The target is a putative signal-transduction protein with CBS domains, from Maricaulis: MIVDAILRSKGRDVITIREMATLEEAARLLDSHAIGALLVEDGAGRPIAVLSERDLVREMALHGAACLQRPVAQALTQAFVVAGRDIQLNALMVLMTERRVRHVPILEGEQLLGIISIGDVVKAKIADMEAETAALQAYIRS

The starting design is a 78-residue minibinder: HDRLRKIIDAANRLLRGARRILEYLEDGDSSDAKYFYNKEKDEFKDFLRENAKKFSGDKKDLVKFVLFLLEDDDIDIH

Co-folded model of the target and the binder:
């Protein structure tokens, strides 16, 4: 499965944050773990959103440094879009494009398997097409 | 074989541009990288728009996806 290959290469650890935590806490987690997105959980531990570095920058632009004291819940603006483990690469590309999301959590049942970013998908698709093109070029040369 | 070569050439141009943009986004702290990104990004967007109807299937989906990656102010917070 393409999802398994992507998650294996980037790691499966997902860092979570509670919706009532501050944006300052979110920023520290993003930086300390060197990641671009966090999974946001409600008070019951249910995943409800993705918070990204882009969301933090937007909050800084709107509210200045005071945004750092605000809860994560107040920075969430996008629909929560998830996909299953068996999603195909092209379907994931289309999903991200049509729903205008740059991170997609991957769930199998209630189990979170990881988060895939738009960059992960671009990299995987380029690699696939480069391999296909190289094989066709080799065939033509023969 | 001539039609196949043209398809391969177009695909390679699309992929080279996309890979260069991705590599810049992953390693964009240098002044040389920032200069290259600013120039290459605009030229690549023009190429995609001018040639979008020439791509079909998976390549057309990739074109749309790369344009989404590169569009609007949201891209500026790489």
């Amino acid at each position: 499965m393409i999802v398994d290959a992507i998650l294996r290469s980037k790691g499966r650890d997902v860092i979570t944050i509670r919706e009532m935590a501050t944006l300052e806490e979110a920023a520290r987690l993003l930086d300390s773990h060197a990641i671009g997105a966090l999974l946001v959980e409600d008070g019951a531990g249910r995943p409800i959103a993705v918070l990204s570095e882009r969301d933090l920058v937007r909050e800084m632009a709107l509210h200045g440094a005071a945004c750092l004291q605000r809860p994560v819940a107040q920075a969430l603006t996008q629909a929560f879009v998830v996909a299953g483990r068996d999603i195909q690469l092209n379907a994931l590309m289309v999903l991200m494009t049509e729903r205008r999301v740059r991170h997609v959590p991957i769930l199998e049942g209630e189990q979170l398997l990881g988060i895939i970013s738009i960059g992960d998908v671009v990299k995987a698709k380029i690699a696939d097409m480069e391999a296909e093109t190289a094989a066709l070029q080799a065939y033509i040369r023969s | 074989h001539d039609r196949l070569r043209k398809i391969i050439d177009a695909a390679n141009r699309l992929l080279r541009g996309a890979r260069r943009i991705l590599e810049y986004l992953e390693d964009g702290d240098s002044s040389d990288a920032k200069y290259f990104y600013n120039k290459e990004k605009d030229e690549f967007k023009d190429f995609l728009r001018e040639n979008a109807k020439k791509f079909s299937g998976d390549k057309k989906d990739l074109v749309k996806f790369v344009l989404f990656l590169l569009e609007d102010d949201d891209i500026d917070i790489h």

Two binder helices meet the target. Helix 1 lies along a helical stretch from target Lys123 to Ile140. Helix 3 covers a largely hydrophobic patch that includes target Met93, Met96, Ile118, Val121 and Val122, bordered by Arg100, Arg102 and Lys125.

Every structure and every effect on binding here is computed, not measured. Each design is compared with the baseline, the best design so far, which at first is the starting one.

## Design 1: K59F

Does an aromatic ring serve better than lysine at position 59 of helix 3?

Result: K59F is computed to be neutral, and the baseline stays. Lys59 already rests against target Met129, presumably through its hydrocarbon stem, and Phe59 finds only that same partner.

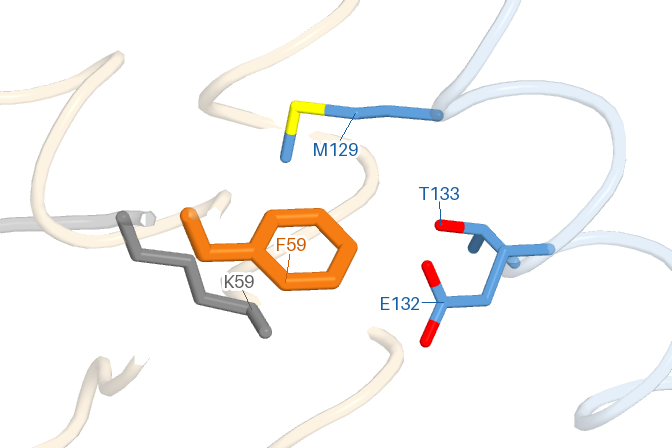
K59F beside target Met129, Glu132 and Thr133, with the old side chain in gray, the new one in orange and target residues in blue. Dashes in these pictures mark polar contacts in a single prediction; some don't hold up in repeat predictions, and the text doesn't count them.

## Design 2: E26P

What happens when proline replaces Glu26 in helix 1?

Result: The modelled interface deteriorates, and E26P is dropped. Glu26 forms a salt bridge with target Lys123, whereas Pro26 has no lasting contact, and the binder shifts position. Proline lacks the amide hydrogen that helices use for hydrogen bonding, so a disturbed backbone may matter more than the lost charge.

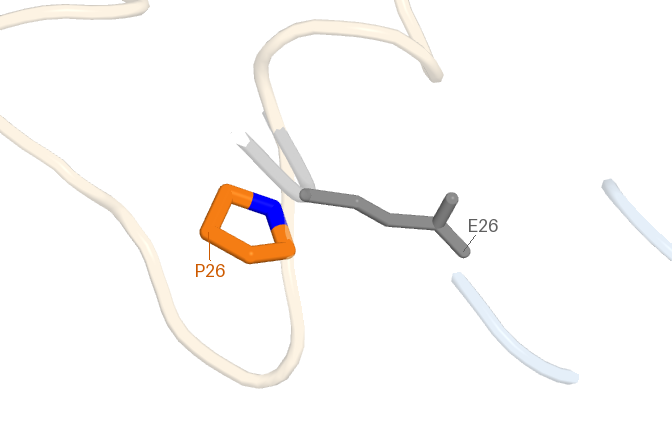
E26P, with the old binder laid onto the new pose and no target residue near enough to draw.

## Design 3: D58F

Can phenylalanine stand in for Asp58 in helix 3?

Result: D58F is computed to be unfavorable and is discarded. Asp58 hydrogen-bonds to target Asn90 and pairs with target Lys125. With Phe58, the binder can no longer be placed reliably. A ring can make neither polar interaction, which plausibly explains the loss.

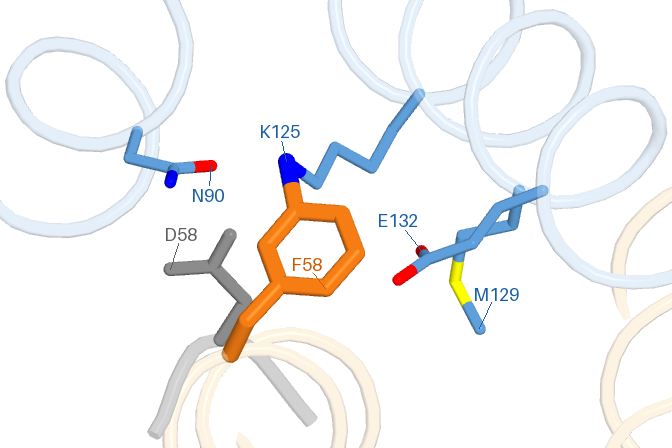
D58F with target Asn90, Lys125, Met129 and Glu132.

## Design 4: L22F

How does helix 1 fare with a larger hydrophobic residue at position 22?

Result: With L22F the modelled interface holds level, so leucine stays. Leu22 touches target Lys123, and Phe22 adds target Gly119 and Val122. Binder Asp61 also reaches target Val94, but binder Glu26 loses its salt bridge. These changes may offset one another.

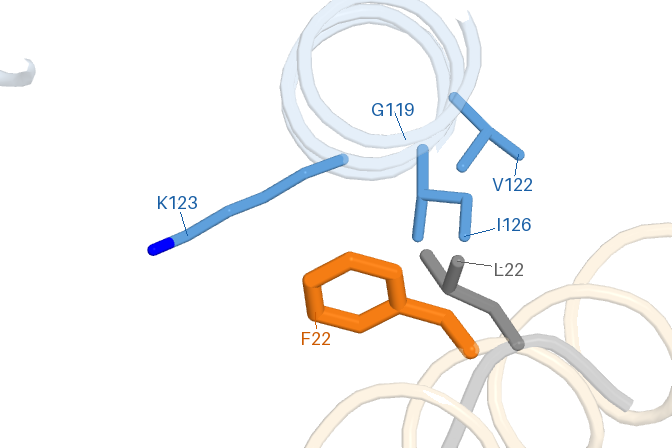
L22F with target Gly119, Val122, Lys123 and Ile126.

## Design 5: R5M

What follows if Arg5, early in helix 1, becomes an uncharged methionine?

Result: R5M is computed to make little difference and is not kept. Both side chains lie against target Ile140, suggesting that this contact uses the carbon chain and has no need of the charge.

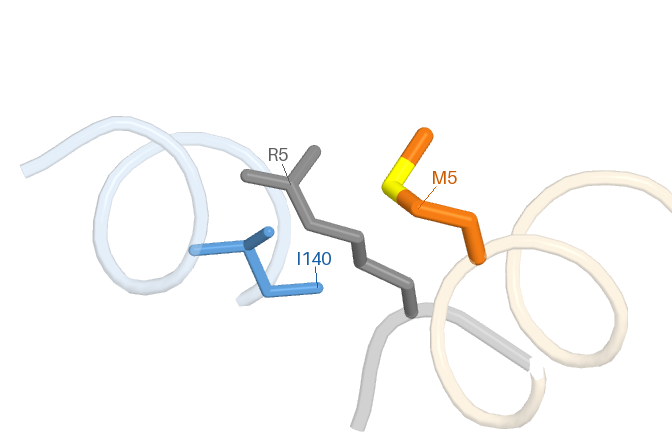
R5M beside target Ile140.

## Design 6: L69R

How does arginine compare with Leu69 in helix 3?

Result: The modelled interface deteriorates sharply, and L69R is rejected. Leu69 sits against target Ile118, while the arginine variant has no dependable binding position. A likely reason is that the charge suits neither this nonpolar partner nor the target arginines nearby.

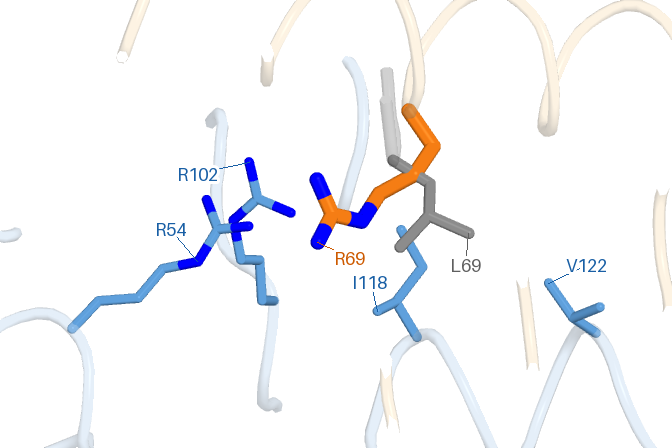
L69R with target Arg54, Arg102, Ile118 and Val122.

## Design 7: L4I

Does it matter where the side chain branches at position 4 of helix 1?

Result: L4I leaves the modelled interface about as good as before, and the baseline stands. Leucine and isoleucine both meet target Ile140, so this contact seems tolerant of a small change in shape.

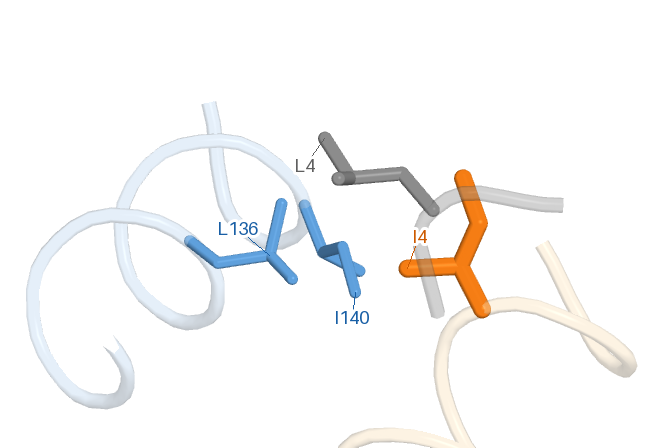
L4I with target Leu136 and Ile140.

## Design 8: L69H

What does histidine do in place of binder Leu69?

Result: L69H is computed to be unfavorable and is set aside. Where leucine gives a defined contact with target Ile118, histidine leaves the binder's placement uncertain. The setback is smaller than with arginine, consistent with a nonpolar site that dislikes polarity and dislikes a full charge more.

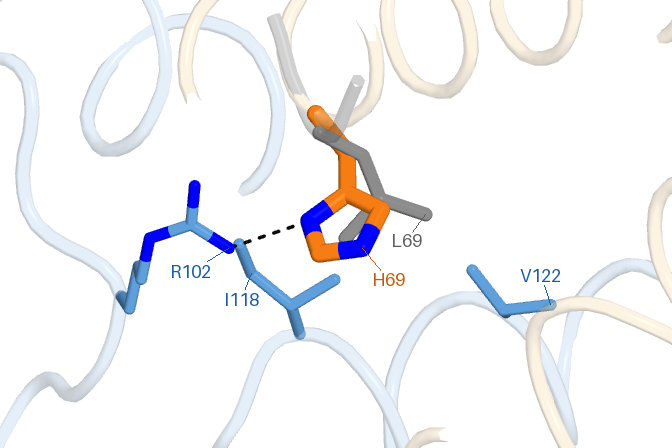
L69H with target Arg102, Ile118 and Val122.

## Design 9: H1F

What does phenylalanine change in the loop at the binder's amino terminus?

Result: The computed effect of H1F is neutral, and histidine remains. His1 only grazes target Ile140, and Phe1 settles on no partner. The chain end may be too mobile to hold a ring in place.

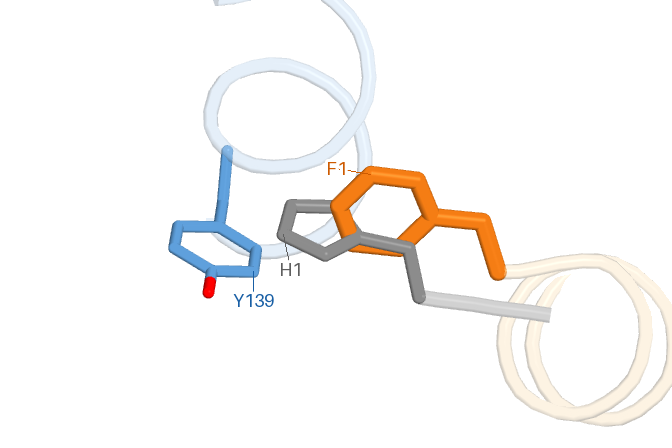
H1F near target Tyr139, with the old binder laid onto the new pose.

## Design 10: R19M

What comes of exchanging Arg19 in helix 1 for methionine?

Result: The modelled interface neither improves nor deteriorates, so R19M is not carried forward. Met19 keeps the contact with target Ile126 but gives up the salt bridge to target Glu130. Elsewhere, binder Leu14 takes over from Lys59 against target Met129, and binder Asp61 meets target Val94. The bridge appears dispensable, or else these contacts compensate.

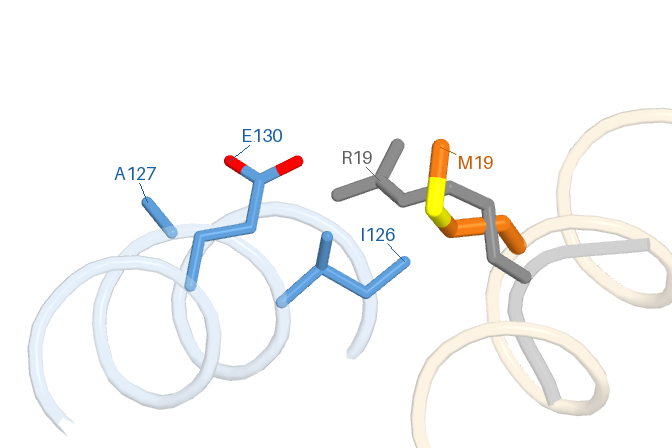
R19M with target Ile126, Ala127 and Glu130.

## Design 11: L62F

How does the site respond when Leu62 in helix 3 becomes phenylalanine?

Result: The modelled interface improves greatly, and L62F becomes the baseline. Phe62 retains leucine's contacts with target Met93, Lys125 and Met129 and extends to Val122. Binder Leu14 also gains target Met129, and binder Asp61 gains target Val94. Those side gains appear with R19M too, without net benefit, so the likelier explanation is that the broad ring fills the hydrophobic patch more fully.

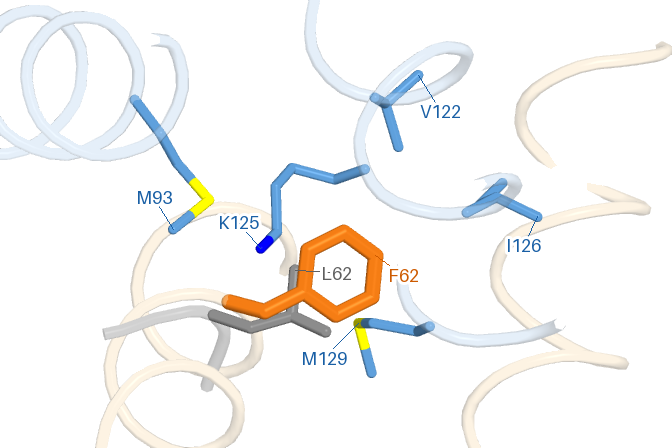
L62F with target Met93, Val122, Lys125, Ile126 and Met129.

## Design 12: F65M

Can flexible methionine do the work of Phe65, one turn along helix 3?

Result: F65M is computed to be neutral, leaving the L62F baseline in place. Met65 still touches target Met93, Ile118, Val121 and Val122, though no longer Met96. Binder Phe68 also loses target Met96 and Thr97. Enough of the patch apparently stays covered.

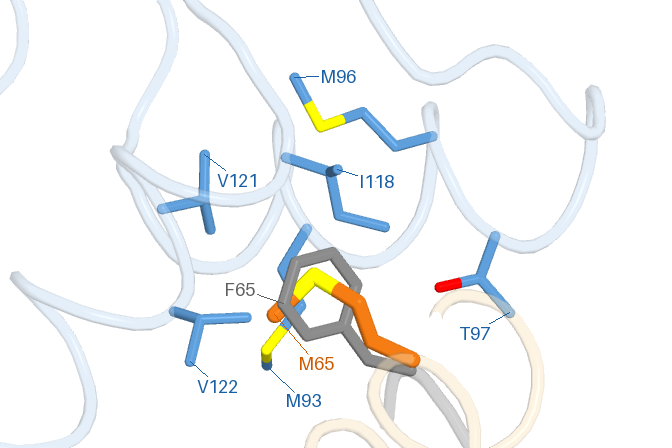
F65M with target Met93, Met96, Thr97, Ile118, Val121 and Val122.

## Design 13: F65L

And what of branched leucine at the same position?

Result: The modelled interface holds steady with F65L, and Phe65 is retained. Leu65 reaches all of the ring's partners, including target Met96. Nearby contacts rearrange: binder Asp58 loses its hydrogen bond to target Asn90, while binder Phe62 gains target Ile126. Together, the two replacements suggest that hydrophobic bulk suffices here, aromatic or not.

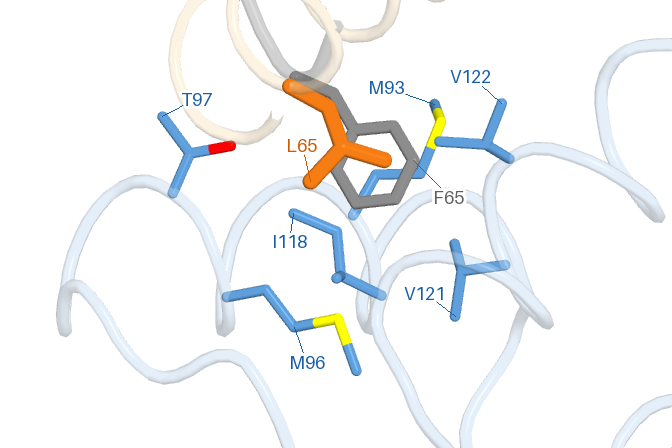
F65L with target Met93, Met96, Thr97, Ile118, Val121 and Val122.

## Design 14: E26Q

What if binder Glu26 keeps its shape but loses its charge?

Result: E26Q is computed to have little effect and is not adopted. The salt bridge to target Lys123 dwindles to a glancing touch. This supports the inference that the earlier cost of proline comes from the backbone.

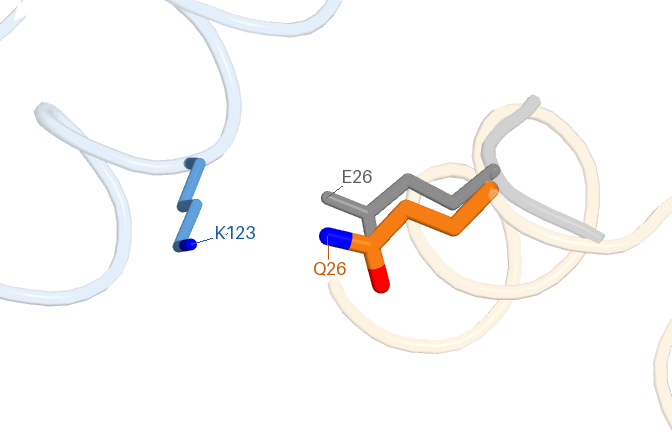
E26Q beside target Lys123.

## Design 15: F68W

How does tryptophan compare with Phe68 in helix 3?

Result: F68W is computed to be favorable and joins L62F in the baseline. Both rings lie against target Met96, Thr97, Arg100, Val101, Arg102 and Ile118. Binder Asp61 gains a hydrogen bond to target Asn90, and binder Arg19 gains contact with target Ile126. Meanwhile, binder positions 68 and 69 lose their backbone hydrogen bonds to target Arg102, and binder Glu26 and Glu71 lose their salt bridges.

This exchange alone does not explain the gain. The larger indole may cover the same surface more completely, including the stems of the target arginines.

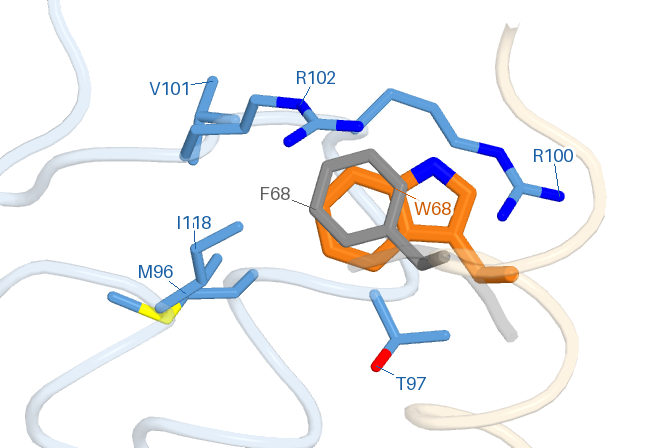
F68W with target Met96, Thr97, Arg100, Val101, Arg102 and Ile118.

## Design 16: A11L

What happens when small Ala11 in helix 1 grows into leucine?

Result: The modelled interface is much the same with A11L, so alanine stays. Ala11 brushes target Met129 and Thr133, and Leu11 adds only an equally faint touch on target Leu136. The extra length does not produce close packing.

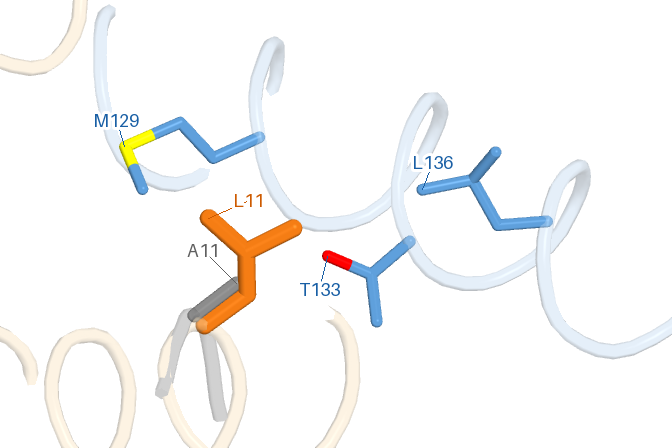
A11L with target Met129, Thr133 and Leu136.

## Design 17: L69I

How does isoleucine fare in place of binder Leu69?

Result: L69I is computed to be neutral, and the baseline is unchanged. Ile69 preserves the contact with target Ile118. Set beside arginine and histidine, it suggests that nonpolar character matters here more than exact shape.

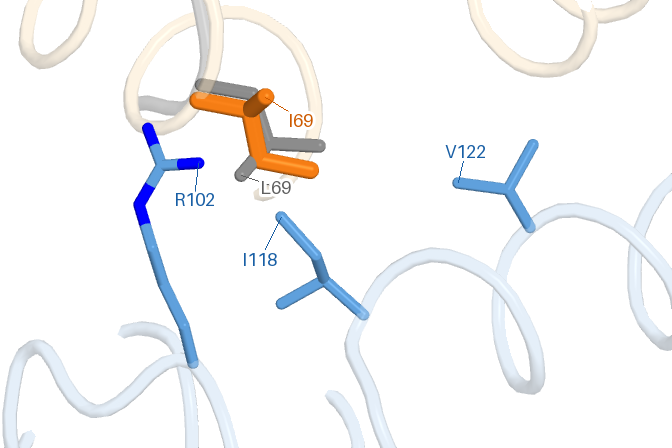
L69I with target Arg102, Ile118 and Val122.

## What the target wants

The best design is L62F/F68W, whose interface is confidently predicted and computed to be far more favorable than the starting one.

Its sequence is: HDRLRKIIDAANRLLRGARRILEYLEDGDSSDAKYFYNKEKDEFKDFLRENAKKFSGDKKDFVKFVLWLLEDDDIDIH

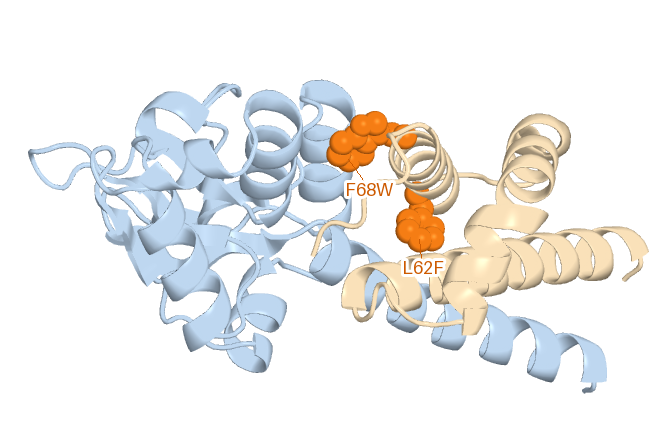
The final complex, with the target in pale blue, the binder in pale orange and the L62F/F68W side chains as orange spheres.

The predictions favor a hydrophobic face on binder helix 3, built from positions 62, 65, 68 and 69. Larger rings pay at two of them: phenylalanine at 62, against target Met93, Lys125 and Met129, and tryptophan at 68, against the target loop from Arg100 to Arg102. Position 65 accepts phenylalanine, methionine or leucine, and 69 accepts leucine or isoleucine. At the polar edge beside target Asn90, aspartate is favored over phenylalanine at binder position 58.

Helix 1 supplies a second strip of contacts, including binder Leu4, Ile8, Leu15 and Leu22. None of the replacements tried on this helix improves predicted binding, and its charges at 5, 19 and 26 can each be removed at little computed cost. The predictions argue against proline at 26, a nonpolar ring at 58, and polar or positively charged side chains at 69.